The starting design is an antibody Fv set against the helices of a bacterial four helix bundle protein. All structures and outcomes here come from a structural model, so they are plausible predictions that no experiment has checked.

Target sequence: MRSATSIGANANEASAAQTKKDFIAKMAISSKEARETHYWLRLLQKSQLVPLDYNDYILQIEELIRIITAIVKTSQNNLKR

Starting design: VH: QVQLQESGPGLVKPSETLSLTCTVSGFTDIFDIDHWVRQAPGKGLEWLGVILSNGIKYYNTPFTSRLTISVDTSKNQFSLKLSSVTAADTAVYYCARSNAGYSDHWGQGTLVTVSS VL: EIVLTQSPDFQSVTPKEKVTITCRASQSVSSTLHWYQQKPDQSPKLLIKHATTLQSGIPSRFSGSGSGTDFTLTINSLEAEDAATYYCQQSGGLPYTFGQGTKLEIK

Co-folded model of the target and the binder:
Amino acid sequence: MRSATSIGANANEASAAQTKKDFIAKMAISSKEARETHYWLRLLQKSQLVPLDYNDYILQIEELIRIITAIVKTSQNNLKR
Amino acid sequence: QVQLQESGPGLVKPSETLSLTCTVSGFTDIFDIDHWVRQAPGKGLEWLGVILSNGIKYYNTPFTSRLTISVDTSKNQFSLKLSSVTAADTAVYYCARSNAGYSDHWGQGTLVTVSS
Amino acid sequence: EIVLTQSPDFQSVTPKEKVTITCRASQSVSSTLHWYQQKPDQSPKLLIKHATTLQSGIPSRFSGSGSGTDFTLTINSLEAEDAATYYCQQSGGLPYTFGQGTKLEIK
Repeated sequence: MRSATSIGANANEASAAQTKKDFIAKMAISSKEARETHYWLRLLQKSQLVPLDYNDYILQIEELIRIITAIVKTSQNNLKR
Repeated sequence: QVQLQESGPGLVKPSETLSLTCTVSGFTDIFDIDHWVRQAPGKGLEWLGVILSNGIKYYNTPFTSRLTISVDTSKNQFSLKLSSVTAADTAVYYCARSNAGYSDHWGQGTLVTVSS
Repeated sequence: EIVLTQSPDFQSVTPKEKVTITCRASQSVSSTLHWYQQKPDQSPKLLIKHATTLQSGIPSRFSGSGSGTDFTLTINSLEAEDAATYYCQQSGGLPYTFGQGTKLEIK
């Protein structure tokens, strides 16, 4: 599972990237990591292996997922001329 | 504990670039999610865009050609540049930080007037 | 873009009365709708998050209800300091959007 630092590094490299296709590929990787984090948080919430309330964390990652998803969709649409 | 404060020139000439900085003090999460919102005199709130602490950004559609949002994590700052301004860009500009989709921390706002 | 339409645009209200403000979304936002209060020359202040959850420090006379497309902010027993403009905001999709605002005045 990739770390939050990997999401950040991929997004920063995408901003510096010269082609739209490279940008979309790096943002898609960041989206995968955010969704994996969401899955693990929901699993921890249901299992209570570590007995915490994860609801606020789940809502926070859901905002992040919506932002990344919108960025990827906008970039993909711009490739379709 | 998080506090935001806008800074920058209050008067900008038409066709020039509006430039503002938001300084953030307090806790930093793994992904800070920061926004620019503006309000023209007597009008409602208008969302301009969002930036994450890692540089990921999304601009509201009308502004995609004129807006640049950037972040400097070493200074705990994020900034806004809006090019080719007109009188329609006169507004109070707010920076804000969201949490789970809602903005619970706002700067005090700074009025920017576009006037020749 | 998800358009939020508030009703009414303006309301003059007697203290102690119950006030209801509605927000209708052009498409479902599930429960990702939030309410703000803005007094003249001030920043917006969060009142209600995720449709129904009262923000810490907000008086209990404020409440929120709804999901999907139809949302309501209720002020039970209006006080003089509640004179302000109220905005709904959705975070179910980007761009984030605000309703046009509802201005409440006393009397």

Residues are numbered sequentially along each chain, not by an antibody scheme. Target E63 takes hydrogen bonds from VH S98, VL Y96 and the backbone of VH A100 and G101, while VH N99 bonds to target Q60. Nearby, VH F31, I33, V50 and L52 cover the hydrophobic target pair L64 and I67. VH I56 and Y58 reach target I71, VL L94 lies across target R66, I67 and A70, and VL H50 rests on target L59.

The first mutant changes VH F to M at position 31, and computed binding goes up. The phenylalanine leans on target L64, whereas the methionine finds no lasting partner, so the contacts do not explain the gain. This mutant becomes the current lead.

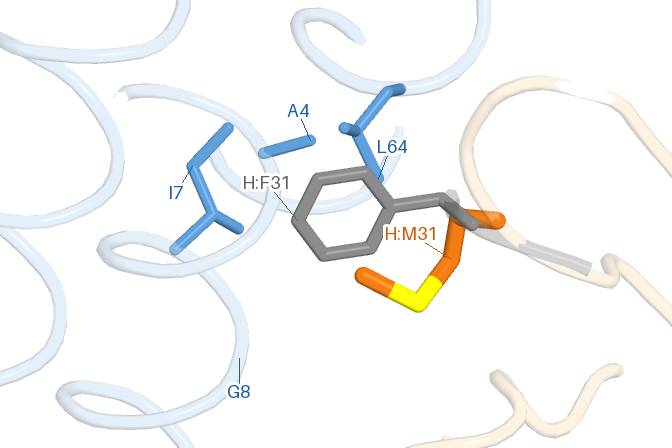
VH F to M at position 31, with the old side chain gray, the new one orange, and target A4, I7, G8 and L64 blue. These views use one predicted model apiece and draw its polar contacts as dashes; the discussion ignores those that don't recur across predictions.

Combining VH I to L at position 30, VH S to N at position 98 and VL Y to H at position 96 gives a mutant that scores below the current lead. VH I30 only grazes target Q60, while the leucine meets a different patch, target K21, I24 and A25. VH N98 and VL H96 still hydrogen-bond to target E63, but that glutamate loses its backbone bonds from VH A100 and G101 and its contact with VH I33. A poorer fit around the carboxylate may be the cost, though no single mutation can be blamed.

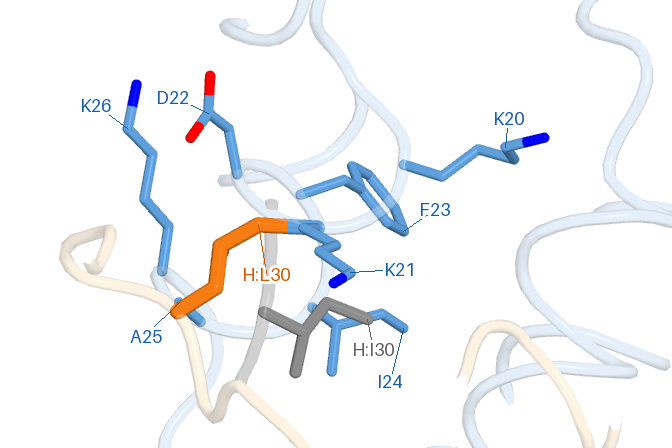
VH I to L at position 30, with the old binder laid onto the new pose beside target K20 through K26.

With VH K to I at position 57, computed binding holds about level. Both side chains only brush target I71, so trading a charge for a hydrophobic group seems to matter little here. The mutation is not kept.

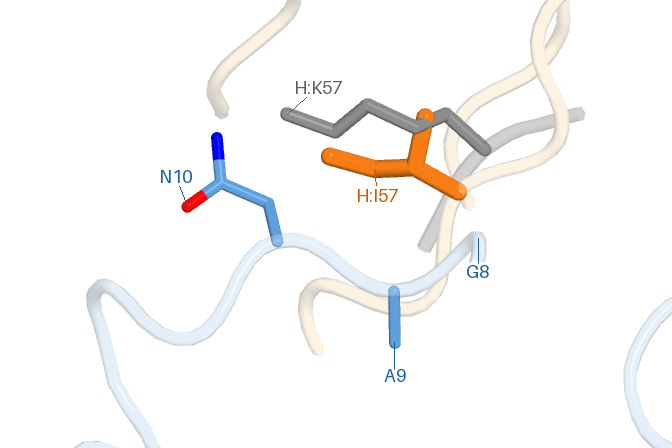
VH K to I at position 57, shown with target G8, A9 and N10.

The next mutant carries VH N to R at position 99, VH A to R at position 100 and VL T to D at position 32, and computed binding goes down sharply. In the current lead, VH N99 bonds to target Q60, VH A100 fits against target L59 and Q60, and VL T32 skims target R66. The mutant cannot be placed reliably, so its contacts are unknown. Long arginines may crowd the loop that holds target E63, but their effect cannot be separated from the aspartate's.

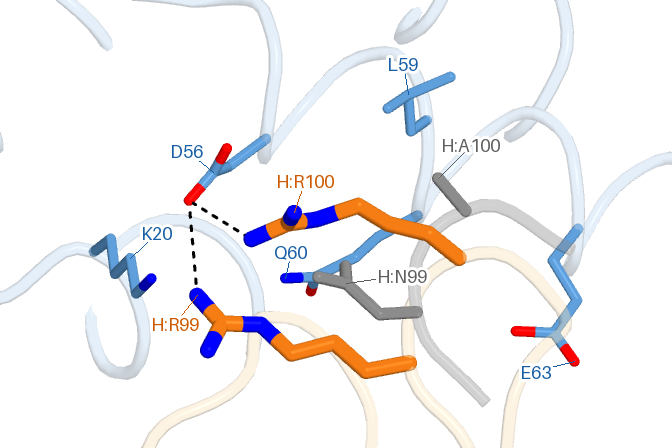
VH N to R at position 99 and A to R at position 100, with target K20, D56, L59, Q60 and E63.

VH K to T at position 57, paired with VH Y to L at position 58, scores above the current lead. The threonine stays as marginal to target I71 as the lysine. The leucine keeps the tyrosine's contact with target I71 but gives up target A70, and VH I56 picks up target F23. An aliphatic side chain may settle better against this nonpolar patch, although neither mutation is tested alone. Both are carried forward.

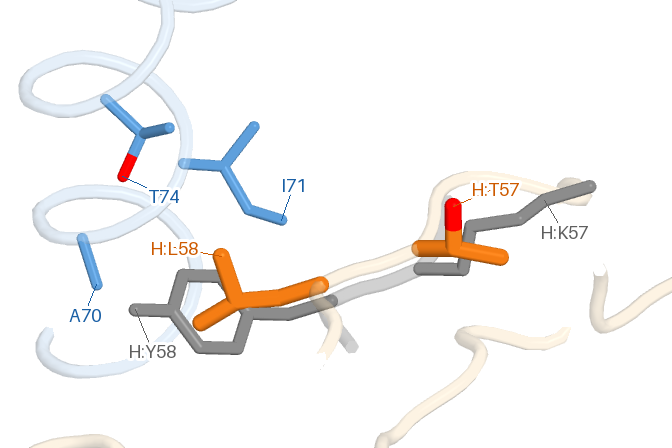
VH Y to L at position 58 and K to T at position 57, with target A70, I71 and T74.

Changing VH A to H at position 100 sends computed binding far down. The histidine retains the alanine's contacts with target L59 and Q60 and its backbone bond to target E63. It also reaches target D56 and bonds to its backbone, but VH N99 loses its hydrogen bond to target Q60. The likely reading is that this site suits a small residue, and that a ring disturbs its neighbour despite adding contacts.

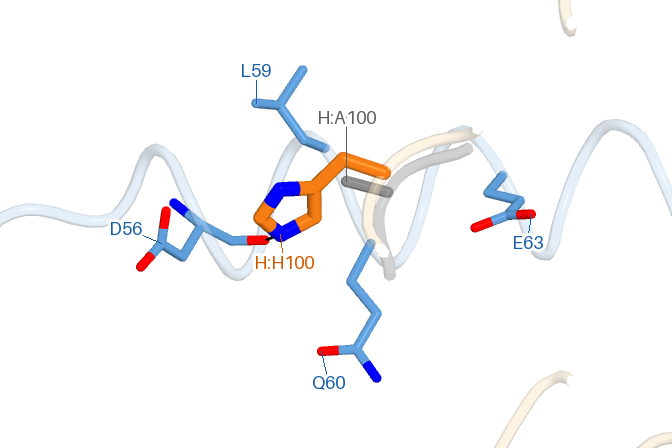
VH A to H at position 100, with target D56, L59, Q60 and E63.

A mutant with VH N to A at position 54 and VL T to F at position 32 scores about even with the current lead. The alanine sits against target A11 and N12 just as the asparagine does, and the phenylalanine lies along target R66, which the threonine hardly reaches. The added contact brings no evident net benefit, and neither mutation is retained.

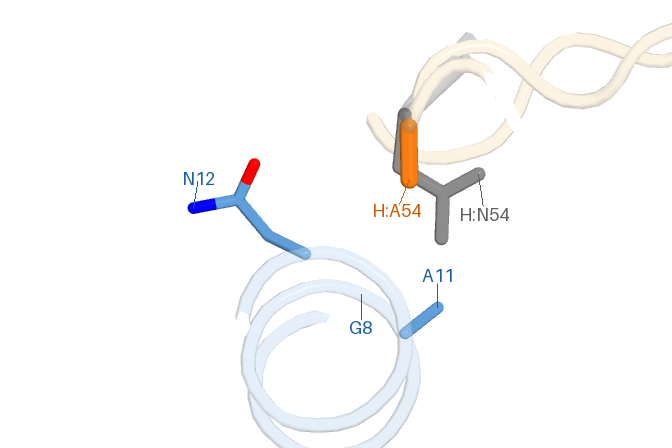
VH N to A at position 54, with target G8, A11 and N12.

When VH A to R at position 100 is joined by VL L to Y at position 94, computed binding drops steeply. The alanine's close fit at target L59 and Q60 and the leucine's cover of target R66, I67 and A70 are both at stake, and the model offers no trustworthy placement for the mutant. The tyrosine may contribute, but the result agrees with the other bulky replacements of VH A100.

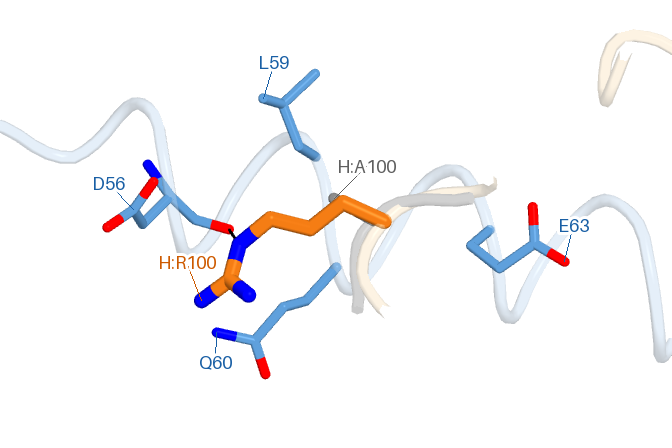
VH A to R at position 100, with target D56, L59, Q60 and E63.

Together, VH M to F at position 31, VH I to G at position 56 and VH D to P at position 104 score below the current lead. The phenylalanine engages target I61 and L64, where the methionine is only loosely placed. The glycine gives up the isoleucine's packing against target S15, F23, M27 and I71, and VH position 104 has no stable target contact before or after. The pose shifts, parting VH S98 and I33 from target E63 and VH V50 from target I67. Proline may reshape the base of CDR-H3, though this mutant does not isolate it.

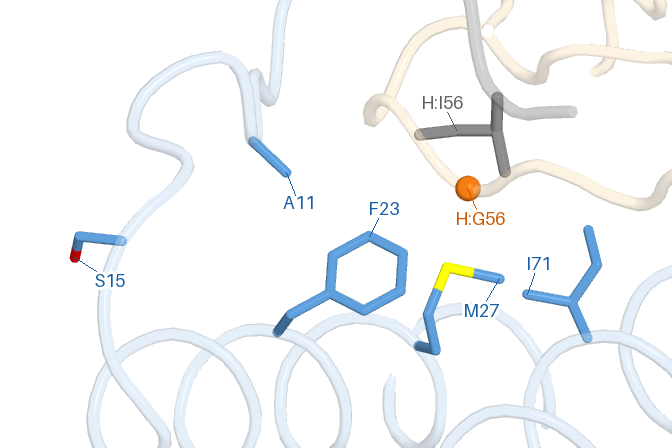
VH I to G at position 56, with target A11, S15, F23, M27 and I71.

VH M to F at position 31 and VH I to G at position 56 appear again, now with VL T to I at position 32, and computed binding goes up. VH F31 nestles against target I7, G8 and L64, and VL I32 makes firm contact with target R66. The glycine again sheds the isoleucine's contacts, while VH I33 gains target L64, VH L52 gains target I71 and VH L58 gains target A70. This time the bonds to target E63 survive. The contrast suggests that the proline hurts, that VL I32 helps, or both. All three mutations enter the current lead.

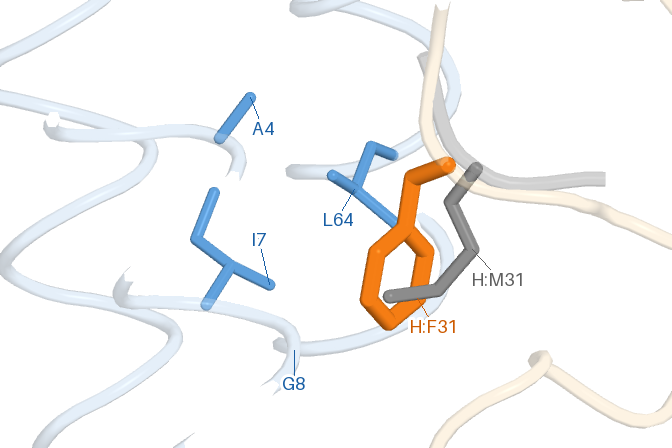
VH M to F at position 31, with target A4, I7, G8 and L64.

VH I to T at position 30 plus VH V to S at position 50 scores far below the current lead. VH position 30 is peripheral with either residue. The serine, however, loses the valine's contact with target I67, while VH L52 also leaves target I67 and VH L58 leaves target I71. A small polar group probably fails to cover this hydrophobic stretch, although the threonine may share the blame.

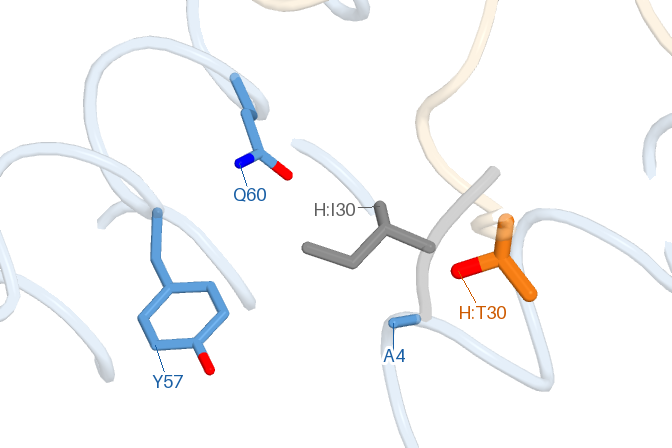
VH I to T at position 30, with target A4, Y57 and Q60.

With VH I to M at position 33, VH G to M at position 56 and VH N to H at position 99, computed binding goes down. VH M33 keeps target L64 and I67 but loses E63, and VH M56 reaches target A11, M27 and I71. VH H99 hydrogen-bonds to target D56 in place of Q60. Meanwhile VH V50 comes away from target I67, and VH L52 from target L64 and I71. The longer side chains may gain outer contacts at the expense of central ones.

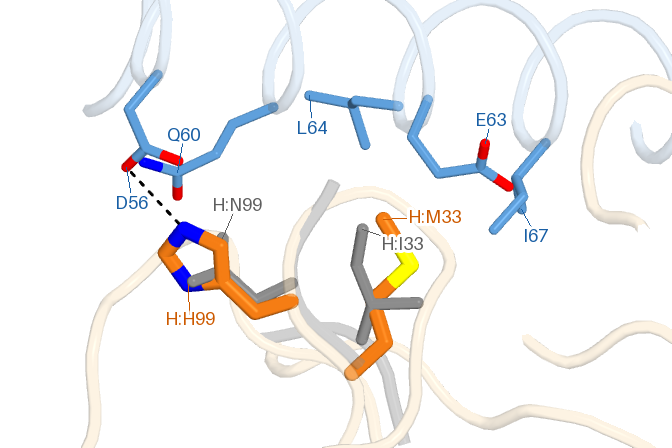
VH I to M at position 33 and N to H at position 99, with target D56, Q60, E63, L64 and I67.

On its own, VH S to G at position 98 takes computed binding down by a large margin. Removing the hydroxyl removes a hydrogen bond to target E63. The pose moves, and VH I33 loses target E63, L64 and I67, which new contacts from VH A100 and VL I32 do not make up for. The serine probably both anchors the glutamate and steadies a loop that glycine leaves more flexible.

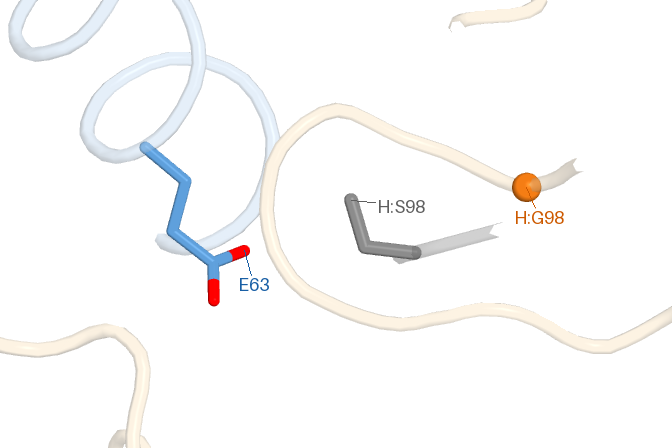
VH S to G at position 98, with target E63.

The mutant pairing VH N to S at position 54 with VL S to E at position 91 scores far below the current lead. VH S54 keeps target A11 and adds a backbone hydrogen bond to target S15. VL E91 preserves the backbone bond to target R66 but brings a negative charge close to target E63. Elsewhere, VH F31 loses target L64, VH L58 loses target I71 and VH N99 loses its bond to target Q60. Repulsion between the glutamates is a plausible cause, though it is not tested separately.

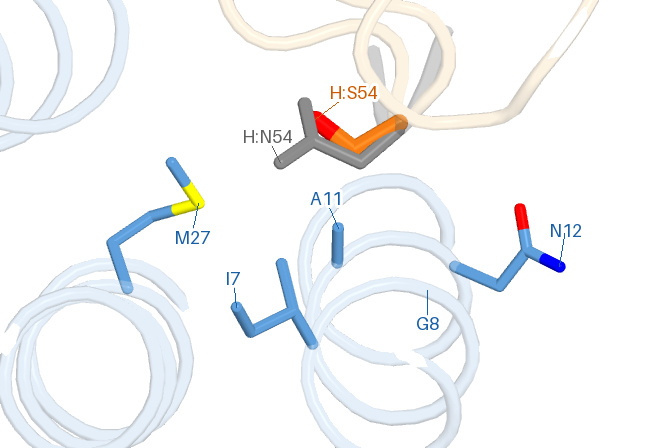
VH N to S at position 54, with target I7, G8, A11, N12 and M27.

VH T to A at position 57 leaves computed binding essentially unchanged. Like the other residues tried there, alanine only skirts target I71, and the current lead keeps its threonine.

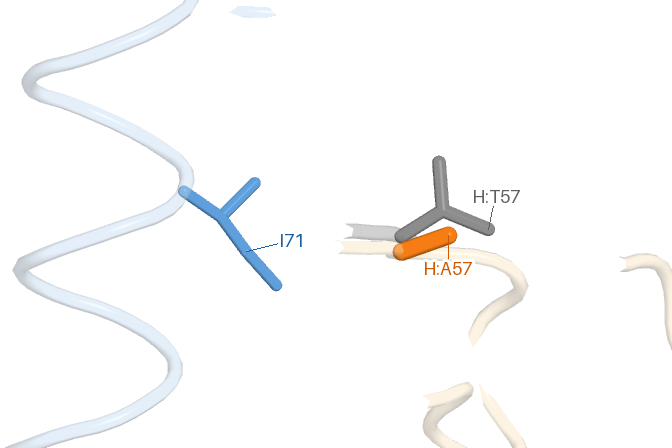
VH T to A at position 57, with target I71.

The best design overall is the tenth mutant. It differs from the start by VH I to G at position 56, VH K to T at position 57, VH Y to L at position 58 and VL T to I at position 32. Its computed binding is far above the starting design's, and its interface is predicted with moderate confidence.

Best design: VH: QVQLQESGPGLVKPSETLSLTCTVSGFTDIFDIDHWVRQAPGKGLEWLGVILSNGGTLYNTPFTSRLTISVDTSKNQFSLKLSSVTAADTAVYYCARSNAGYSDHWGQGTLVTVSS VL: EIVLTQSPDFQSVTPKEKVTITCRASQSVSSILHWYQQKPDQSPKLLIKHATTLQSGIPSRFSGSGSGTDFTLTINSLEAEDAATYYCQQSGGLPYTFGQGTKLEIK

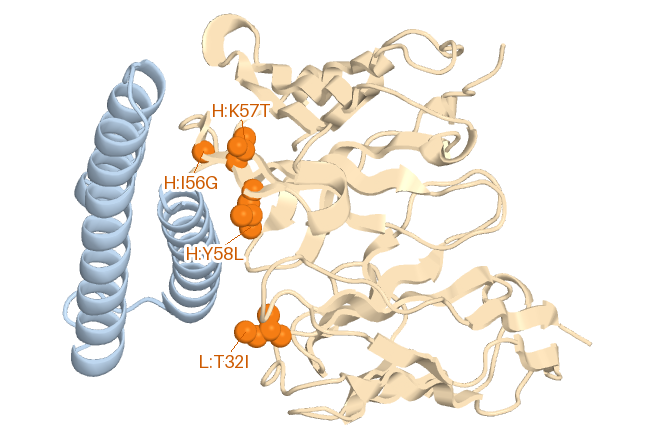
The whole final complex, with the target pale blue, the binder pale orange and the side chains that differ from the start as orange spheres.

The predictions favor a binder that surrounds target E63 with hydrogen-bond donors: serine at VH 98, tyrosine at VL 96 and the backbone of VH A100 and G101, with VH N99 holding target Q60 alongside. They also favor hydrophobic cover for target L64, I67, A70 and I71, supplied by VH I33, V50, L52 and L58 and VL L94. VH F31, VH G56 and VL I32, the last lying against target R66, do well as a set, although methionine outranks phenylalanine at VH 31 in the starting background. VH 57 tolerates varied side chains. The clearest things to avoid are bulk at VH 100 and glycine at VH 98. On the less direct evidence of combined mutations, the predictions also disfavor a small polar residue at VH 50 and a negative charge at VL 91, beside target E63.